# Designing a minibinder against acyl carrier protein

Target, acyl carrier protein: MSETDVVVSPAEIPDLVCTLVRLVAPQKVDKVTPDLRLIGDLGFHSLALAELGFTIEDLFKLEAMTPEVAMSLERVEDIVRLIGGHVEDGSISLPDTFEVNSICARYGASWPAQG

Starting binder: NEEEFEREIEEAAEKIMKEVKEEINRKGKKNIDLERIARRIKFALKIARLDNALKEGDKGYITFLFGSPSDEDHIKLKLEKKDGKINLLEIEVN

Predicted starting complex, target first:
């Protein structure tokens, strides 16, 4: 059964971001929610934040994040708002599910997550 | 000052990039976007210098892709914070 490659919708951005954060996060939790703190709850240190940023950059083709911006992000929802803003103003386009799953596969995962 | 910080980052990045290029060549990798790798190294150096949670003597790894997400080609760096600077300890090119 072949999977249909569907472009990610804006409404799916929060779930996608939470998934990416879960996969990169040094502190493993079953579910990442937008209110979690990157450092305090998920254990992100500078190198993990950089890796997360590169993952987001690769997937969303985004070049707006600077080290100063990355260090100012406190919670997962800050990333959601950053990406959502770029989609809303048209400066980036959303990936399809094939691109998302190519990245997720490196962490032994898929998106959307299977129950 | 800001100009001195940027110069220090550029110098550290050039040192790391020399070792990265040598390892890429040893492994026979072709069609490598060296500018993207250099930008990501500079990004990592800057964020590590700004990170209050990374302490003197801390070590860590970071992995860079140098192809599409479906490629498995990557660079893994082992970095160390010492004397307020970030040094390269090990490099792996896959």
């Amino acid at each position: 059964m072949s999977e249909t490659d569907v472009v990610v919708s804006p409404a799916e951005i929060p779930d996608l971001v939470c998934t990416l954060v879960r996969l990169v996060a040094p502190q493993k939790v079953d579910k990442v929610t937008p209110d979690l703190r990157l450092i305090g709850d998920l254990g992100f240190h500078s190198l993990a934040l950089a890796e997360l940023g590169f993952t987001i950059e690769d997937l969303f083709k985004l070049e707006a994040m600077t080290p100063e911006v990355a260090m100012s992000l406190e919670r997962v929802e800050d990333i959601v708002r950053l990406i959502g803003g770029h989609v809303e103003d048209g400066s980036i386009s959303l990936p399809d599910t094939f691109e998302v799953n190519s990245i997720c596969a490196r962490y032994g995962a898929s998106w959307p997550a299977q129950g | 000052n800001e100009e001195e910080f940027e110069r220090e980052i550029e110098e550290a990045a050039e040192k790391i990039m020399k070792e990265v290029k040598e390892e890429i060549n040893r492994k026979g990798k072709k069609n490598i976007d060296l500018e993207r790798i250099a930008r990501r190294i500079k990004f990592a150096l800057k964020i590590a210098r700004l990170d209050n949670a990374l302490k003197e003597g801390d070590k860590g790894y970071i992995t860079f892709l140098f192809g599409s997400p479906s490629d498995e080609d990557h660079i893994k760096l082992k970095l160390e914070k010492k004397d307020g600077k970030i040094n390269l300890l090990e490099i792996e090119v896959n």

Every structure and binding outcome here is a computed prediction, and none has been measured.

## 1. F43M and F64V

What happens with methionine in the binder's second helix and valine in its first strand?

Prediction: Computed binding is about level with the starting design, which remains the parent. M43 keeps target F54, T66 and P67 but loses A50 and M65, while V64 gives up F54. New contacts with target H45 may compensate.

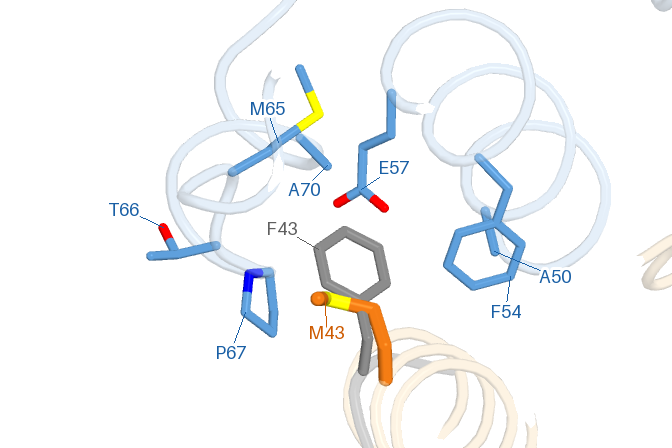
F43M near target F54, T66 and P67, with the old side chain gray, the new one orange and target residues blue. Each close-up shows one of several predicted models, with close polar atoms joined by dashes; the text counts only contacts that most of the models share.

## 2. R40A and I47L

How does the second helix respond to these two mutations?

Prediction: Binding is predicted to weaken. The new leucine reaches target L49, A50 and P67, leaving S46. Binder A40 still touches target F54 but cannot form arginine's salt bridges to E57 and D58, a plausible cause of the decline.

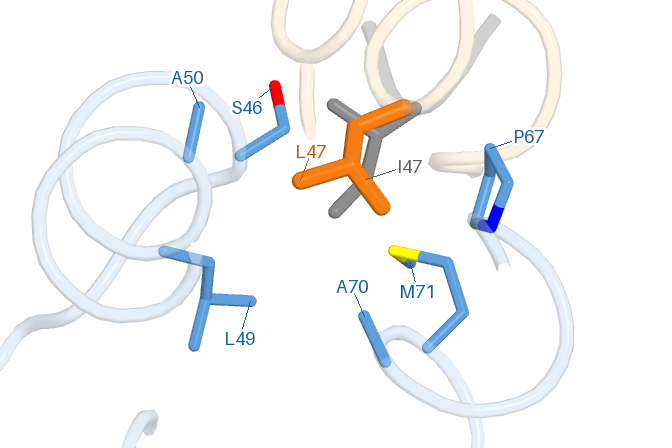
I47L among target S46, L49, A50, P67 and M71.

## 3. F43I and F64V

What if isoleucine at 43 accompanies the valine at 64?

Prediction: Predicted affinity increases sharply, and this variant becomes the parent. I43 lies against target F54, M65 and P67, and V64 again has no lasting contact. Binder R39 gains target E63 and a hydrogen bond to the M65 backbone, while binder I47 reaches A70. Only position 43 differs from variant 1, so isoleucine's compact, branched shape may let its neighbors settle closer.

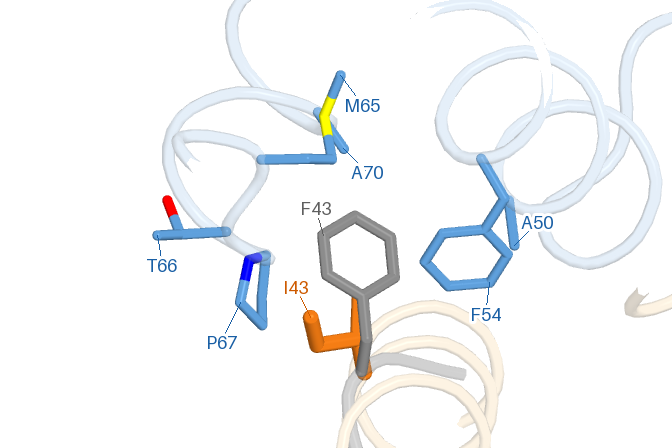
F43I beside target F54, M65 and P67.

## 4. K46H and L65S

Do histidine in the second helix and serine in the first strand alter binding?

Prediction: Computed binding barely moves, and the parent stays. H46 touches target P67 as lysine did. Binder S65 trades leucine's packing against target D58 and R106 for a hydrogen bond to R106, apparently an even exchange.

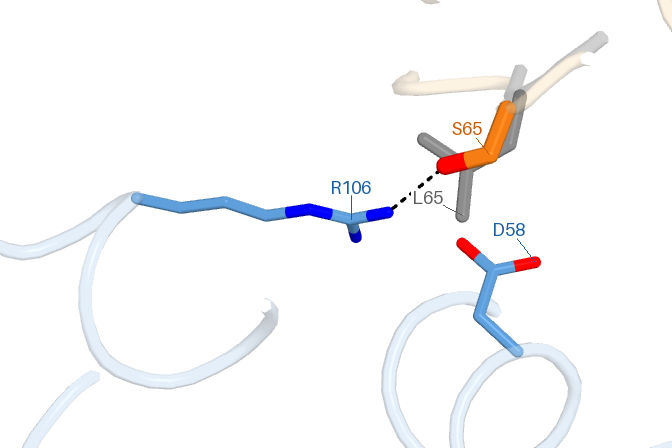
L65S near target D58 and R106.

## 5. I43L and A48H

What do leucine and histidine bring to the second helix?

Prediction: The pair is predicted to diminish binding. L43 adds target T66, and H48 hydrogen-bonds to target S46, which alanine only grazed. However, binder D51 loses its packing and backbone hydrogen bond with S46, and binder R39 loses E63. These losses may outweigh the gains.

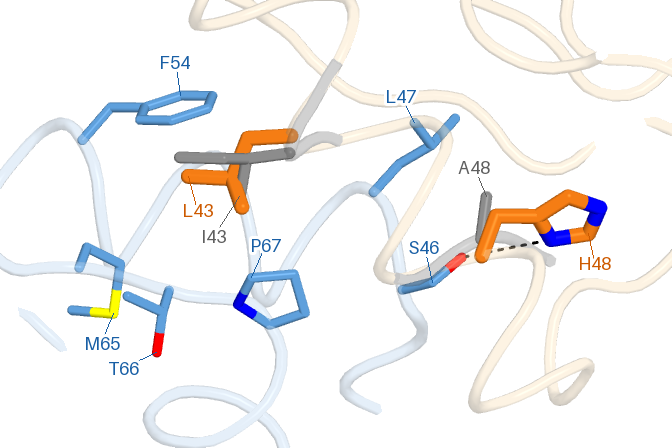
I43L and A48H with target S46, F54, M65, T66 and P67.

## 6. I62M

Can methionine stand in for isoleucine on the first strand?

Prediction: Predicted affinity decreases. Both side chains touch target F54, but binder D51 loses its hydrogen bond to the target S46 backbone. Branched isoleucine favors strands and may support the interface better than flexible methionine.

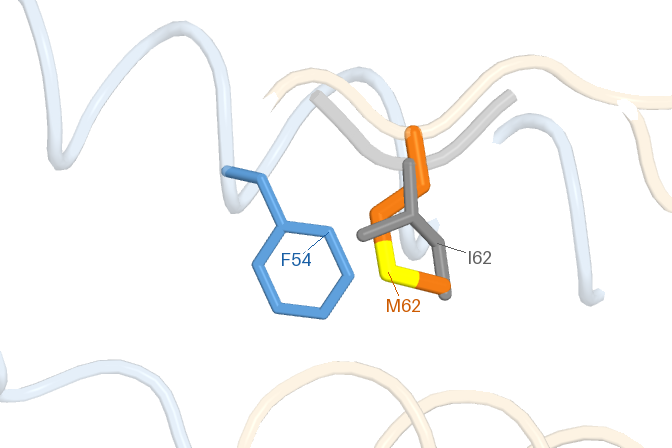
I62M next to target F54.

## 7. L54W

What does tryptophan do in the loop after the second helix?

Prediction: Predicted affinity is essentially unchanged, so the parent is kept. Binder W54 retains target L47 but loses H45, and the pose shifts. The first strand gains target A50 and E51 while contacts with E63, A70 and D58 disappear, perhaps balancing out.

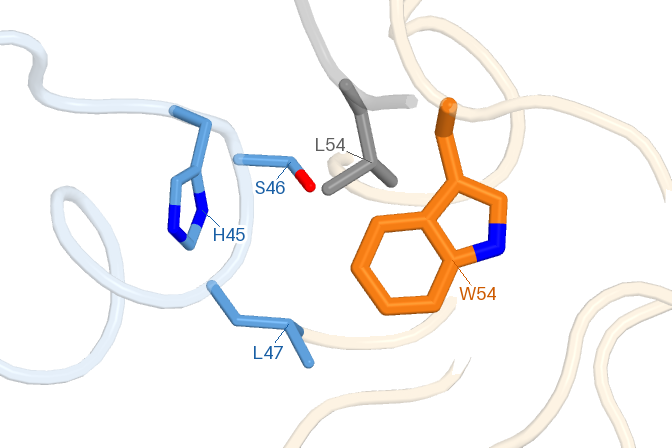
L54W near target H45, S46 and L47.

## 8. A48K and A53V

What follows from enlarging two alanines, in the second helix and the next loop?

Prediction: Computed binding goes down steeply. In the parent, A48 just brushes target S46, and A53 brushes I39, F44 and H45. The variant cannot be placed reliably on the target, so contacts cannot explain the result or single out either mutation.

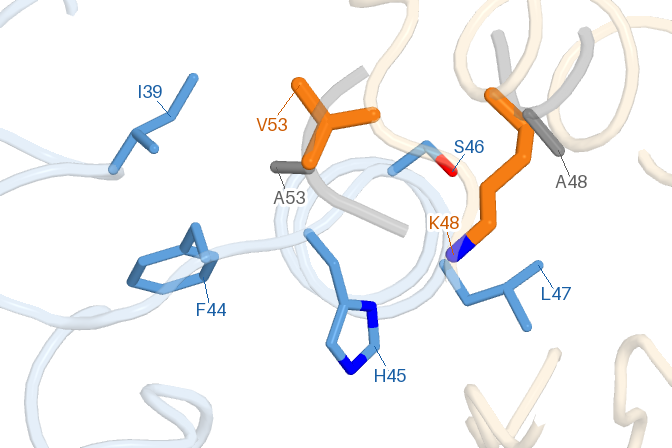
A53V and A48K laid onto the parent's pose, near target I39, F44, H45, S46 and L47.

## 9. L65M

How does methionine compare with leucine at this strand position?

Prediction: Computed binding holds steady, and the parent stands. Binder M65 rests against target D58 and R106 just as leucine does, consistent with their similar size and hydrophobicity.

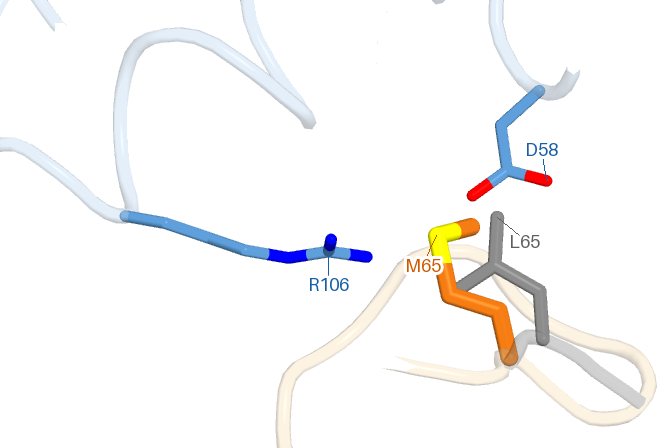
L65M beside target D58 and R106.

## 10. D58M and L65V

What is the effect of these two mutations in the first strand?

Prediction: Together they are predicted to weaken binding. Binder M58 keeps aspartate's contact with target H45 but removes a charge. The shorter V65 loses target D58 and scarcely reaches R106. Either change could be responsible.

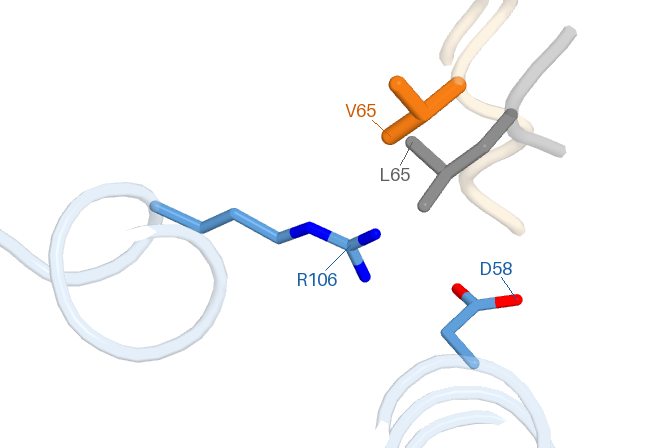
L65V near target D58 and R106.

## 11. K59T and I62Q

How does the first strand fare with threonine and glutamine?

Prediction: Computed binding goes down. T59 loses lysine's faint contacts with target H45 and L47, polar Q62 only skims target F54, and binder L54 lets go of L47. Reduced hydrophobic packing is a likely explanation.

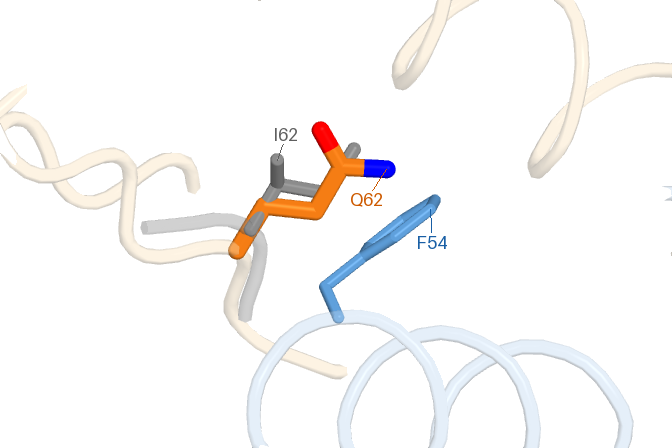
I62Q next to target F54.

## 12. I47M

What does a longer, unbranched side chain do at this second-helix position?

Prediction: This mutation is predicted to boost binding and is carried forward. M47 keeps isoleucine's contacts with target S46, P67 and A70 and adds L49 and A50. Methionine's reach and flexibility probably fill this largely nonpolar patch more completely.

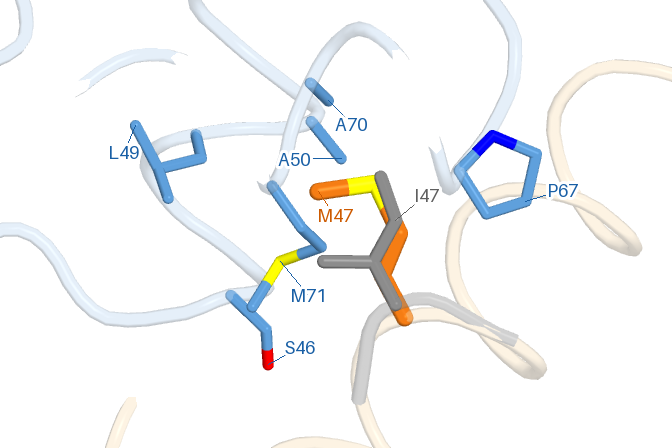
I47M among target S46, L49, A50, P67 and A70.

## 13. L54Q

What happens when this loop leucine becomes polar?

Prediction: Predicted affinity decreases. Binder Q54 holds neither target H45 nor L47. Binder M47 and D51 also lose contacts with S46, and R39 loses E63, although binder I86 picks up L47. Since tryptophan was tolerated, a hydrophobic side chain may help seat this loop.

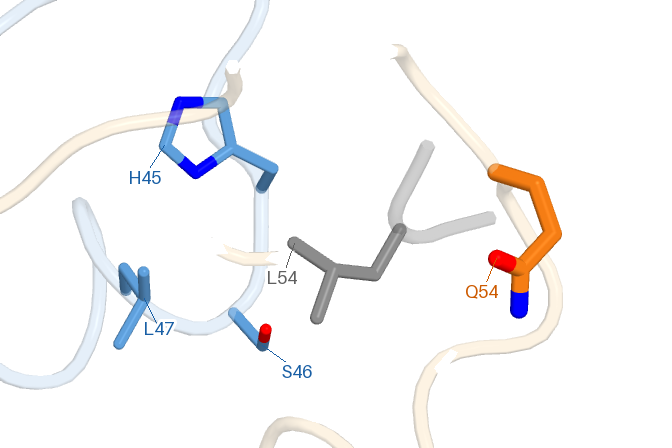
L54Q near target H45, S46 and L47.

## 14. A48F and L65N

How do an aromatic ring in the second helix and an amide in the first strand combine?

Prediction: Computed binding goes up, giving a new parent. F48 packs against target L47, which alanine hardly reached, and binder N65 contacts R106 in place of target D58. Binder I62 gains L47, A50 and E51, while binder L54 and D58 release their contacts. Better burial of target L47 may help, but neither mutation is tested alone.

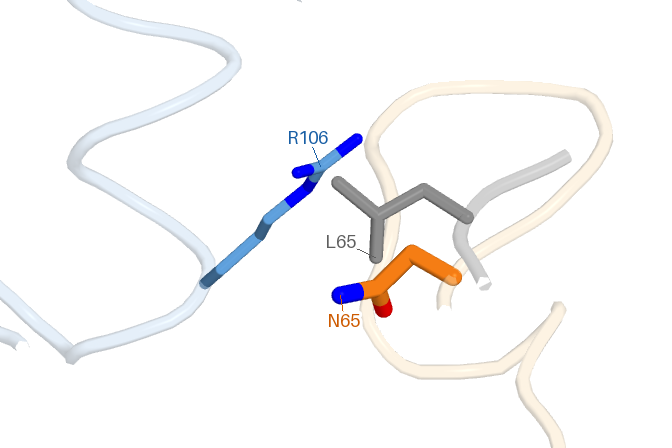
L65N near target R106, with the old binder laid onto the new pose.

## 15. I62M and T63S

What comes of changing these adjacent strand residues?

Prediction: The variant is predicted to diminish binding. M62 keeps target L47 but exchanges A50 and E51 for F54, while S63, like threonine, only grazes E51. Removing two branched residues may loosen the strand.

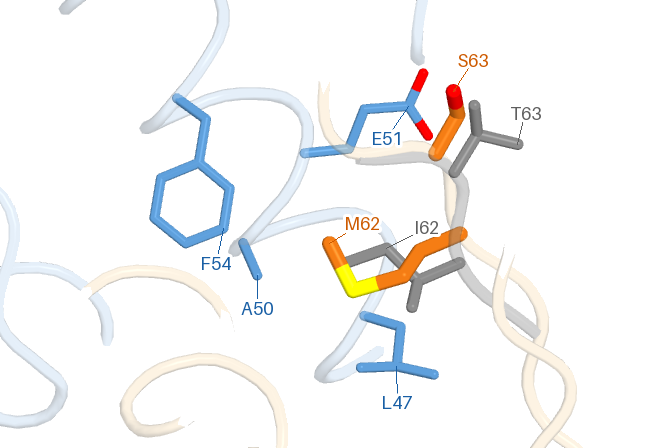
I62M and T63S with target L47, A50, E51 and F54.

## 16. E22K and I43F

What if a charge reversal in the first helix accompanies phenylalanine at 43?

Prediction: Computed binding goes down. Binder position 22 stays out of steady contact. F43 gains target A50 and T66 but loses M65, and binder R39 loses both E63 and its hydrogen bond to M65, possibly because of the ring's bulk.

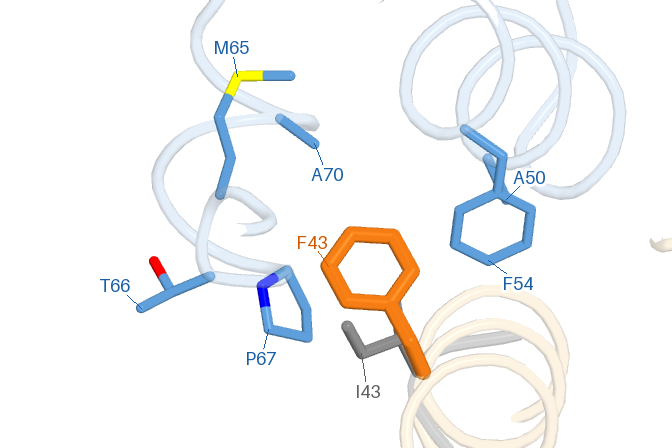
I43F among target A50, F54, M65, T66 and P67.

## 17. L50I and I62M

How does isoleucine in the second helix pair with methionine at 62?

Prediction: Predicted affinity decreases markedly. Binder I50 makes a glancing contact with target M71, where leucine had no steady partner. M62 retains only target L47, losing A50 and E51. The drop exceeds those of the other I62M variants, suggesting that L50I also contributes.

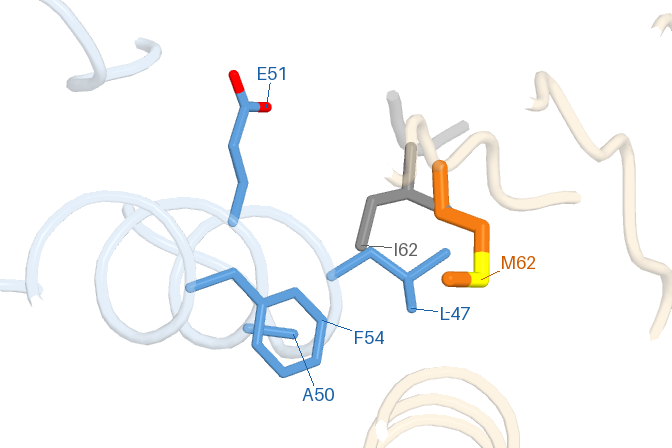
I62M near target L47, A50 and E51.

## 18. I62M and S70L

What does a loop leucine do alongside methionine at 62?

Prediction: Binding is predicted to weaken. Binder L70 reaches target F98, where serine had no stable contact, but M62 again trades A50 and E51 for F54. The added contact seems insufficient to offset that exchange.

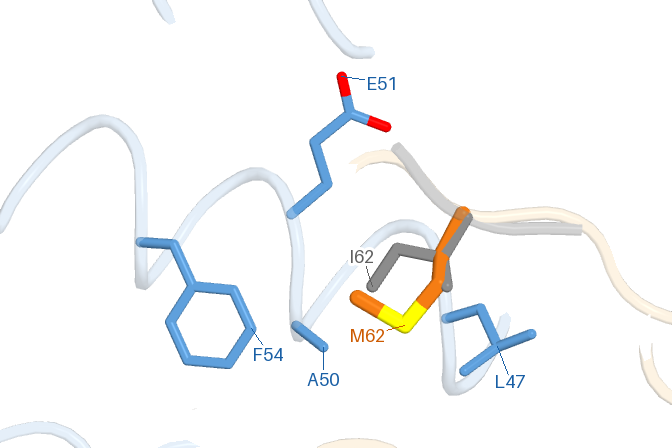
I62M with target L47, A50, E51 and F54.

## 19. I43F

What does phenylalanine at 43 do on its own?

Prediction: Computed binding goes down. F43 keeps isoleucine's partners and adds target A50 and T66. Yet binder R39 loses E63 and the M65 hydrogen bond, and binder M47 loses A50. The ring appears to gain contacts at its neighbors' expense.

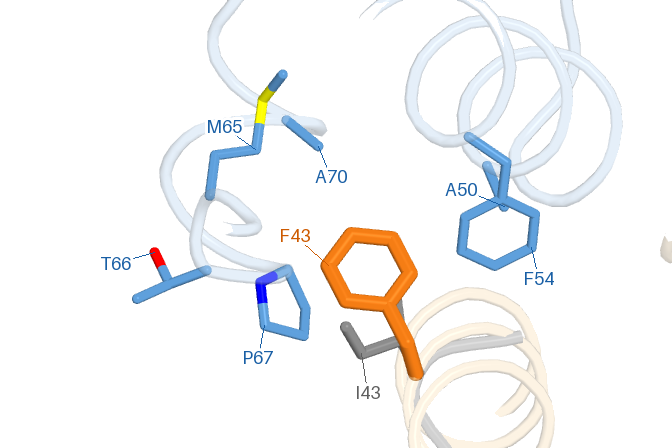
I43F beside target A50, F54, M65, T66 and P67.

## The final design

Variant 14 is the best overall, carrying F43I, I47M, A48F, F64V and L65N. Its interface is modelled confidently, and its predicted affinity is far above that of the starting design.

Final binder: NEEEFEREIEEAAEKIMKEVKEEINRKGKKNIDLERIARRIKIALKMFRLDNALKEGDKGYITVNFGSPSDEDHIKLKLEKKDGKINLLEIEVN

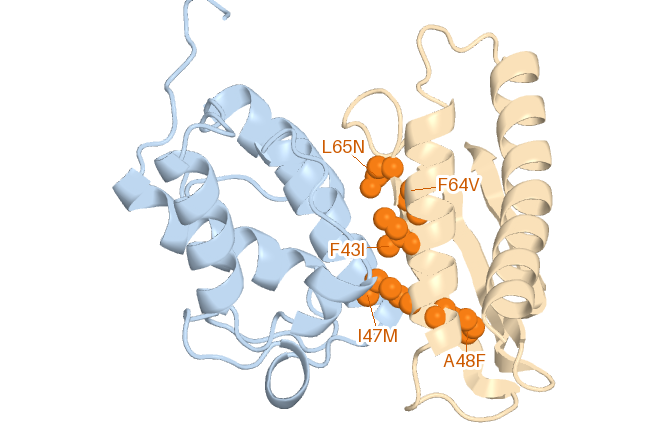
The final complex, with the target pale blue, the binder pale orange and side chains that differ from the start as orange spheres.

## What this target wants

The predictions favor a hydrophobic helix face with carefully matched shapes. Binder position 43 suits compact isoleucine against target F54, M65 and P67, while 47 suits methionine reaching L49, A50 and A70. Target L47 is covered by binder I62 and F48, though the phenylalanine's own contribution is uncertain.

Polar contacts surround this core. Binder R36, R39 and R40 pair with acidic target E57 and D58, R39 also bonds to the M65 backbone, and binder D51 hydrogen-bonds to S46. Binder position 65, near target R106, accepts both polar and nonpolar residues.

The predictions disfavor phenylalanine at binder position 43, methionine at 62 and glutamine at 54. They also caution against R40A, I62Q and especially A48K with A53V, although these appear only in pairs. An extra contact is most promising when it leaves the neighboring ones intact.